Interviewer: The target is a DUF1822 family protein from Oscillatoriales: MEMKNMRSLLEKWANLEPQRCRYNSNETIEVLYKNQWHSVSQENPVRDGILIMALLEVGDERNYLYSIEKIPRPEANSDYDSEPQILVGVGMRDAWRSAEGENLASTVVELFLSEYLGCFARDN

The starting minibinder is: MTEAEQLIALGVPERDARRAQRRFRKDNAMLRALGARPRLILIIFKGEEYLFAVAEDGTVIVRRVEH

A model of the two together, with the target as the first chain:
């Protein structure tokens, strides 16, 4: 199953954790940040910033370590992957997860949702 | 077998397998330098998930995770 677009990721989050991500109306989704609900349905840099900050707030509450990097691809002669990489990692002492992508917000959302997809839900 | 060799055996293209190995080794080394001893490192790359299980003796078992 491919990782989905942002809307699909947000719908999954709202279904898994309604106390932090919720439907507000027919087509709007909100996330909790600084104890206030913010609309995140409209694609723009403000929405991206809210998503990133909300998820980092969740990470802080859980005492996650995290890293965010932007690096060039290591294969200098590859035409397929010449775009810059966004690298995001989060985790604790016994389990770490990291992702790469083209967009910071979607990479962060994808990374946090992997916690609910089973391979890191309880153990392992 | 190295982590990249395990990924290649699972059908991952060699370039991608070497990239995933590099990311795993970087993350593992960083965590160990911080005093952590990770048992599980998940690398998400181009929509694929690669799970690196690190045993106490340092043996690494790699799997592709399908969704």
């Amino acid at each position: 199953m491919e990782m989905k677009n942002m809307r699909s990721l947000l719908e999954k989050w709202a279904n898994l954790e309604p106390q932090r991500c919720r439907y507000n109306s027919n087509e709007t989704i909100e996330v909790l940040y600084k104890n206030q609900w913010h609309s995140v349905s409209q694609e723009n840099p403000v929405r991206d910033g809210i998503l990133i900050m909300a998820l980092l707030e969740v990470g802080d509450e859980r005492n996650y370590l995290y890293s965010i990097e932007k690096i060039p691809r290591p294969e200098a002669n590859s035409d397929y992957d010449s775009e810059p990489q966004i690298l995001v990692g989060v985790g604790m002492r016994d389990a770490w997860r990291s992702a790469e992508g083209e967009n910071l917000a979607s990479t962060v959302v994808e990374l946090f949702l992997s916690e609910y997809l089973g391979c890191f839900a309880r153990d392992n | 077998m190295t982590e990249a060799e395990q990924l290649i055996a699972l059908g991952v293209p060699e370039r991608d397998a070497r990239r995933a190995q590099r990311r795993f080794r970087k993350d593992n080394a960083m965590l160990r330098a911080l005093g952590a001893r990770p048992r599980l490192i998940l690398i998400i790359f181009k929509g694929e998930e690669y799970l690196f299980a690190v045993a106490e003796d340092g043996t690494v078992i790699v799997r592709r995770v399908e969704h």

Designer: Every structure and binding outcome here is a computational prediction, and none comes from an assay.

Interviewer: Suppose the first step introduces Asp27Phe + Arg37Lys into the binder. What happens to predicted binding?

Designer: Predicted binding decreases, so the starting design remains the current lead. Asp27, on the binder's second helix, hydrogen-bonds to target Trp96 and Ser98, which a phenylalanine side chain cannot do. Loop residue Arg37 only grazes the target. The variant has no reliable placement, so its contacts are unknown.

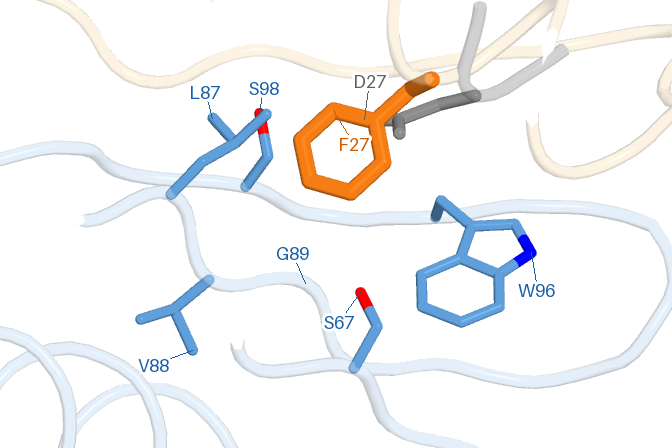
Asp27Phe near target Leu87, Trp96 and Ser98, with the old side chain gray, the new one orange and target residues blue. Throughout, dashed lines are the polar contacts of just the one model drawn; the discussion ignores those that don't recur across predictions.

Interviewer: Would Asp27Tyr + Ile43Thr be a stronger or a weaker candidate?

Designer: Weaker, the prediction suggests, again without a trustworthy pose. Tyrosine can hydrogen-bond, but it is neutral and much bulkier than aspartate. Ile43, on the first strand, only brushes target Ser98, though threonine there could also contribute.

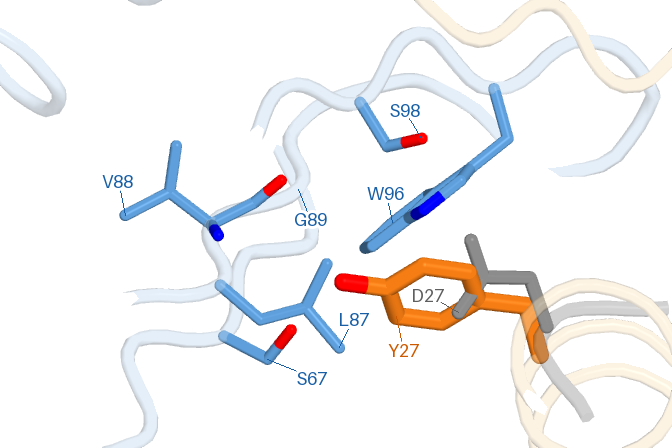
Asp27Tyr near target Leu87, Trp96 and Ser98.

Interviewer: Is Asp27Gly + Ile41Glu predicted to bind less well than the current lead?

Designer: Yes, weaker binding is predicted, and the pose is uncertain. Both original residues rest against target Trp96. Glycine removes one side chain and glutamate puts a charge in place of a hydrophobic one, plausibly leaving that ring poorly covered.

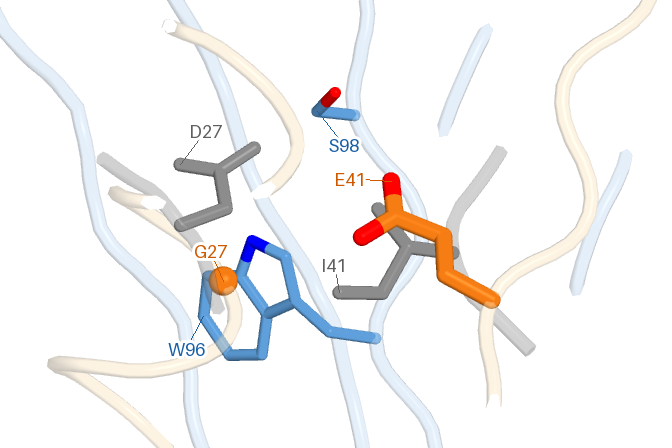
Asp27Gly + Ile41Glu near target Trp96 and Ser98.

Interviewer: Is Asp27Glu + Leu42Phe computed to be worse at binding?

Designer: No, it is predicted to be better, and becomes the current lead. Glu27 keeps the acid and the bond to target Ser98, but leaves Trp96. On the first strand, Phe42 retains backbone bonds to target Trp96 and Ser98 and packing against Arg97, while losing Phe120. The binder shifts, its Arg23 bonding to the target's Ser98 backbone and its Glu49 forming a salt bridge with target Arg97. Those additions may explain the gain, but neither mutation can be credited alone.

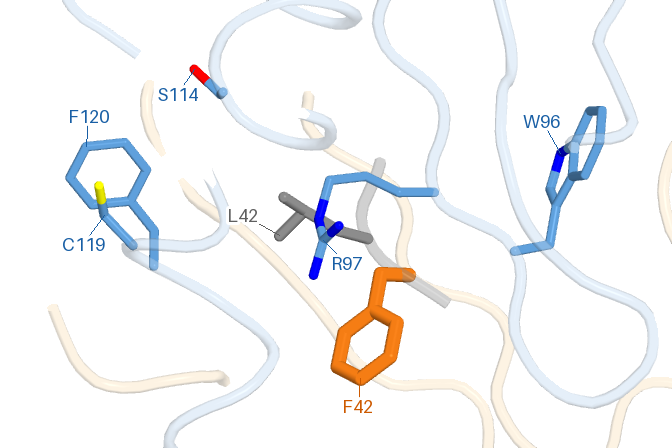
Leu42Phe near target Trp96, Arg97 and Phe120.

Interviewer: Is Arg18Lys + Arg19Met + Glu27Gln a gain or a loss, in your view?

Designer: A large predicted loss, with no dependable pose. Binder Arg18 and Arg19 have no stable target contact in the current lead. Suspicion falls on Glu27, which bonds to target Ser98 and loses its charge as glutamine.

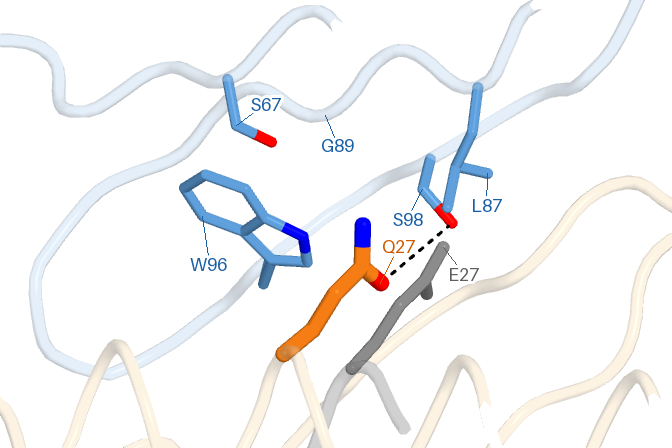
Glu27Gln near target Leu87, Trp96 and Ser98.

Interviewer: What is the expected affinity change for Ala4Arg + Glu27Gln?

Designer: A steep expected decrease, and the binder again cannot be placed reliably. Ala4, on the first helix, has no lasting target contact. Glu27Gln is common to both recent losses, which strengthens the case for the acid without isolating it.

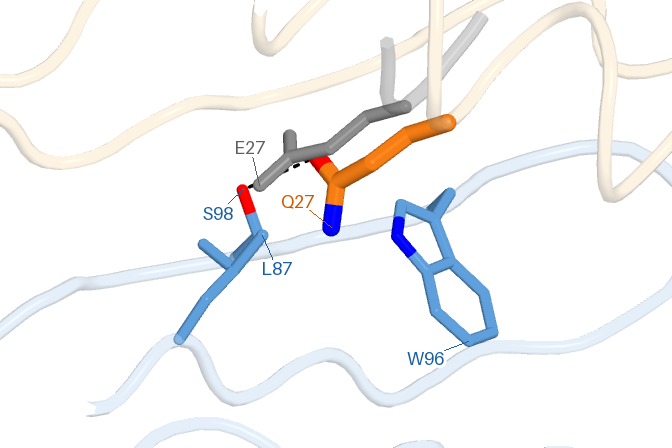
Glu27Gln beside target Leu87, Trp96 and Ser98.

Interviewer: Next comes Arg23Gln + Glu49Asp. What happens to modelled binding?

Designer: Modelled binding decreases. Arg23, on the second helix, lies against target Leu87, bonds to Ser98 and pairs with Glu100. Shorter, neutral glutamine merely skims Leu87 in a shifted pose. Asp49, on the second strand, preserves the salt bridge to target Arg97, so losing the arginine is the likelier cause.

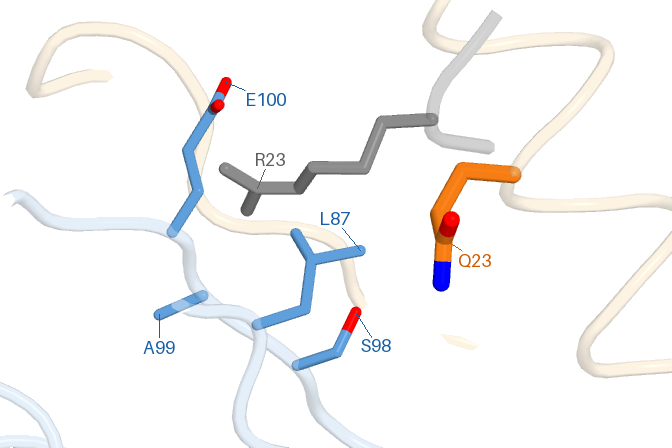
Arg23Gln near target Leu87, Ser98 and Glu100.

Interviewer: Would Met1Pro + Leu34Met + Arg39Pro be stronger or weaker?

Designer: Stronger, by prediction, and all three mutations join the current lead. Late in the second helix, flexible Met34 reaches target Leu65, where leucine had no stable contact. Pro39 rests against target Asp94, though the backbone bonds from binder positions 39 and 40 to that residue disappear. Position 1 stays off the interface. Added hydrophobic contact and a stiffer loop may outweigh the lost bonds.

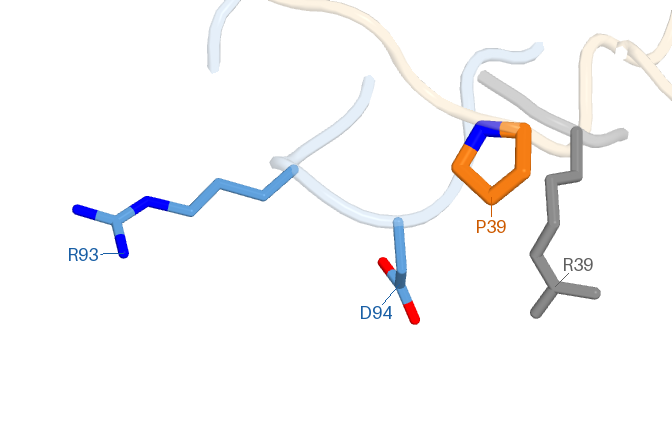
Arg39Pro near target Arg93 and Asp94.

Interviewer: Would Lys26Arg + Pro38Glu be expected to bind less well?

Designer: No, better binding is predicted, and this becomes the current lead. Arg26, on the second helix, keeps the salt bridge to target Glu69. Loop position 38 gives up target Ala95 and just brushes Asp94. As the pose shifts, binder Glu27 settles against target Trp96, and binder Leu31 and Met34 against target Arg93, while binder Arg23 and Met30 shed some contacts. The benefit may come from this reseating of the helix.

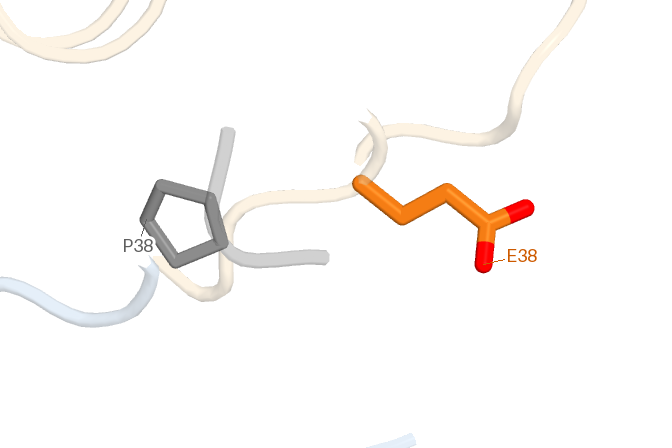
Pro38Glu, with the old binder laid onto the new pose and no target residue close enough to draw.

Interviewer: Is Glu27Gln + Ile43Gln predicted to be worse at binding?

Designer: Yes, far worse in the prediction. Yet Gln27 bonds to target Trp96 and Ser98 and touches Leu87, and Gln43 makes a backbone bond to Ser98. The binder moves, separating its Arg23 from target Ser98 and its Leu31 from target Arg93. The local contacts do not explain the drop, but they suggest that hydrogen bonding at position 27 is not enough.

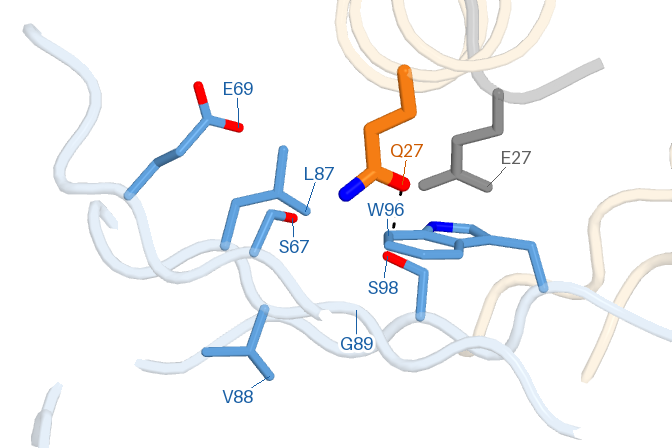
Glu27Gln near target Glu69, Leu87, Trp96 and Ser98.

Interviewer: Do you see Glu27Leu + Ala36Asp + Leu40Glu as a gain or a loss?

Designer: A heavy predicted loss, with no credible pose. Leucine cannot keep the bond to target Ser98. Aspartate replaces a small loop residue nestled against target Arg93. Leu40's backbone pairs with target Asp94 and Trp96 in the current lead, and glutamate there might be repelled by Asp94. Any of these could contribute.

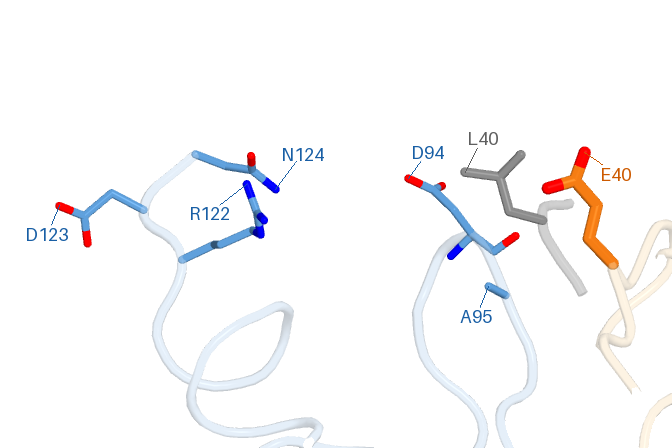
Leu40Glu near target Asp94, Ala95 and Asp123.

Interviewer: What affinity change is expected for Arg23Asp + Pro39Ser?

Designer: A predicted decrease. Asp23 still touches target Leu87, but loses the Ser98 bond and puts a negative charge near Glu100, arginine's former partner. Ser39 leans on target Asp94, and the shifted binder loses its Glu49 bridge to target Arg97. Charge repulsion is a plausible contributor.

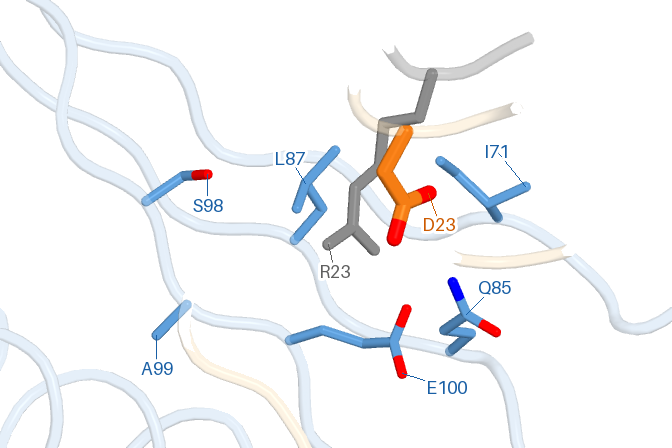
Arg23Asp near target Leu87, Ser98 and Glu100.

Interviewer: Suppose the next step is Arg26Tyr + Leu31Trp. What happens?

Designer: Predicted binding falls sharply. Tyr26 forfeits the salt bridge to target Glu69. Trp31 adds target Leu65 and Met92 to leucine's contacts with Arg93 and Trp96, but the pose moves and binder Met34 leaves target Arg93. The extra bulk may displace the helix, or simply fail to repay the lost charge pair.

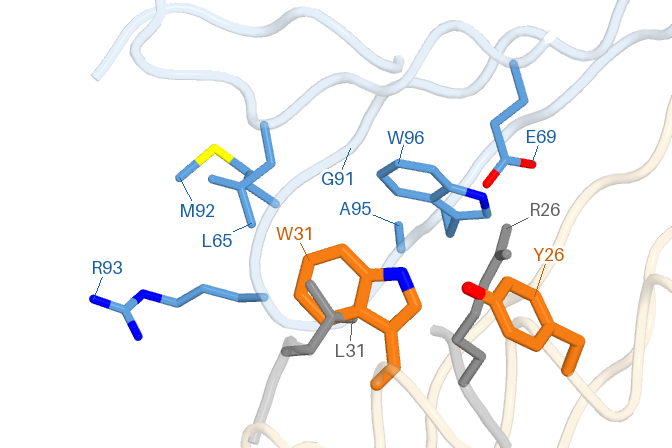
Arg26Tyr + Leu31Trp near target Leu65, Glu69, Met92, Arg93 and Trp96.

Interviewer: Would Arg26Lys + Ala36Val + Leu40Gln be stronger or weaker?

Designer: Much weaker, the prediction suggests. Lys26 still pairs with target Glu69, and Gln40 keeps the backbone bonds while touching target Ala95. The larger Val36 meets target Asp94 instead of Arg93. In the altered pose, binder Leu31 loses target Arg93 and binder Met34 loses target Leu65. Lysine served in earlier leads, so I suspect the other mutations more.

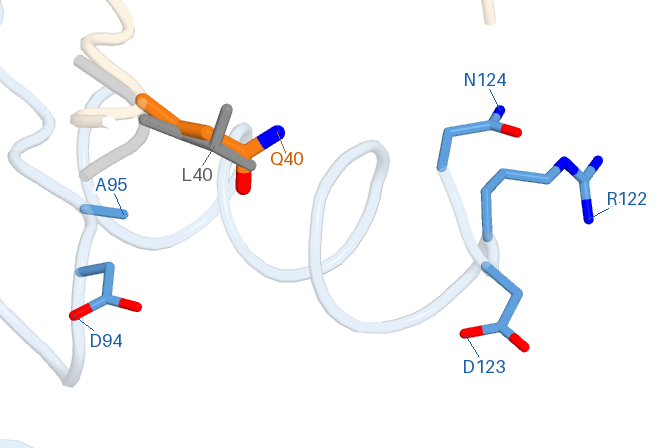
Leu40Gln near target Asp94, Ala95 and Arg122.

Interviewer: Is Gly35Phe + Phe42Trp expected to bind less well?

Designer: Yes, much weaker binding is predicted. Phe35 lies against target Arg93, and Trp42 adds target Ala95 while keeping its backbone bonds. However, binder Leu31 again parts from target Arg93, and binder Met34 from target Leu65. Replacing glycine may strain the turn after the helix, though tryptophan's size could also matter.

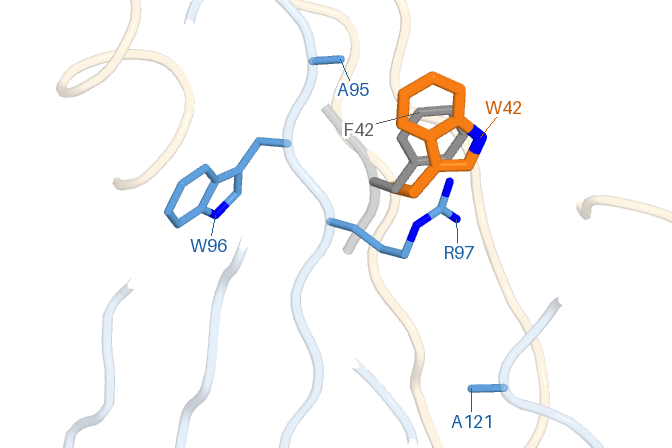
Phe42Trp near target Ala95, Trp96 and Arg97.

Interviewer: Is Arg15Leu + Ile43Arg predicted to be worse at binding?

Designer: Yes, it is computed to be far worse, and no convincing pose emerges. Leucine removes the salt bridge from the second helix to target Glu75. Arginine puts a long, charged side chain on the pairing strand, where isoleucine only grazes target Ser98. Their effects cannot be separated.

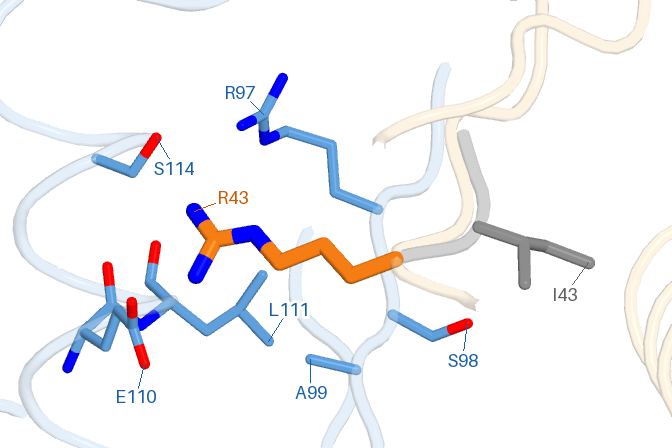
Ile43Arg near target Arg97, Ser98 and Glu110, with the variant laid onto the earlier design's pose.

Interviewer: Is Met34Gln + Glu38Tyr a gain or a loss?

Designer: A large predicted loss. Methionine sits against target Leu65 and Arg93, whereas polar glutamine scarcely reaches Leu65. Position 38 only brushes target Asp94 either way. That points toward lost hydrophobic packing, which new contacts along the binder's first strand apparently cannot offset.

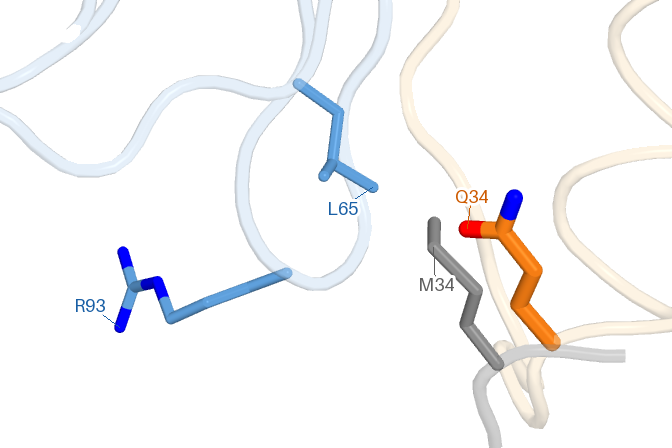
Met34Gln near target Leu65 and Arg93.

Interviewer: What affinity change is expected for Arg23Tyr + Arg26Asn + Glu49Gln?

Designer: A large expected decrease. Tyr23 keeps target Leu87, but trades the Glu100 salt bridge for a hydrogen bond. Asn26 loses target Glu69, and Gln49 only hydrogen-bonds to target Arg97. Neutral partners seem to be poor substitutes for these charge pairs.

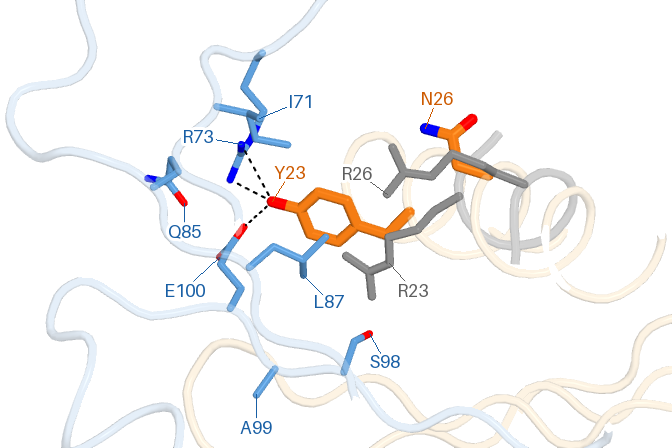
Arg23Tyr + Arg26Asn near target Leu87, Ser98 and Glu100.

Interviewer: Which design comes out best overall?

Designer: The one carrying Met1Pro + Lys26Arg + Asp27Glu + Leu34Met + Pro38Glu + Arg39Pro + Leu42Phe. It is predicted to bind far better than the start, with a confidently modelled interface.

Its sequence is: PTEAEQLIALGVPERDARRAQRRFRRENAMLRAMGAREPLIFIIFKGEEYLFAVAEDGTVIVRRVEH

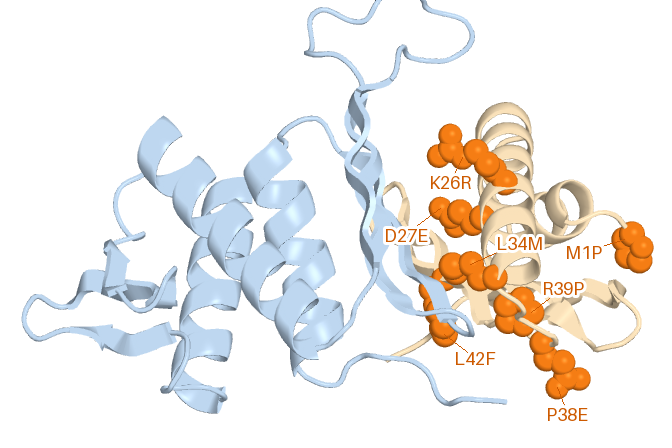
The final complex, with the target pale blue, the binder pale orange and side chains that differ from the start as orange spheres.

Interviewer: What does this target want from a binder?

Designer: The predictions favor a strand and a helix working together. Binder Leu40, Phe42 and Ile44 pair their backbones with target Asp94, Trp96 and Ser98, while the side chains of binder Phe42, Ile44 and Phe45 cover target Arg97, Ala99 and Glu100.

They also favor complementary charges: binder Arg15 for target Glu75, binder Arg19 and Arg23 for target Glu100, binder Arg26 for target Glu69, and binder Glu49 for target Arg97. Binder position 27 seems to want an acid beside target Trp96 and Ser98. Moderately sized hydrophobic residues, binder Met30, Leu31 and Met34, suit the patch formed by target Trp96, Arg93 and Leu65.

Since mutations always come in groups, the cautions are inferences. The predictions favor keeping the charges at binder positions 23, 26 and 27, and avoiding extra bulk at 31, 35 and 36 or polar replacements at 34, 40, 41 and 43.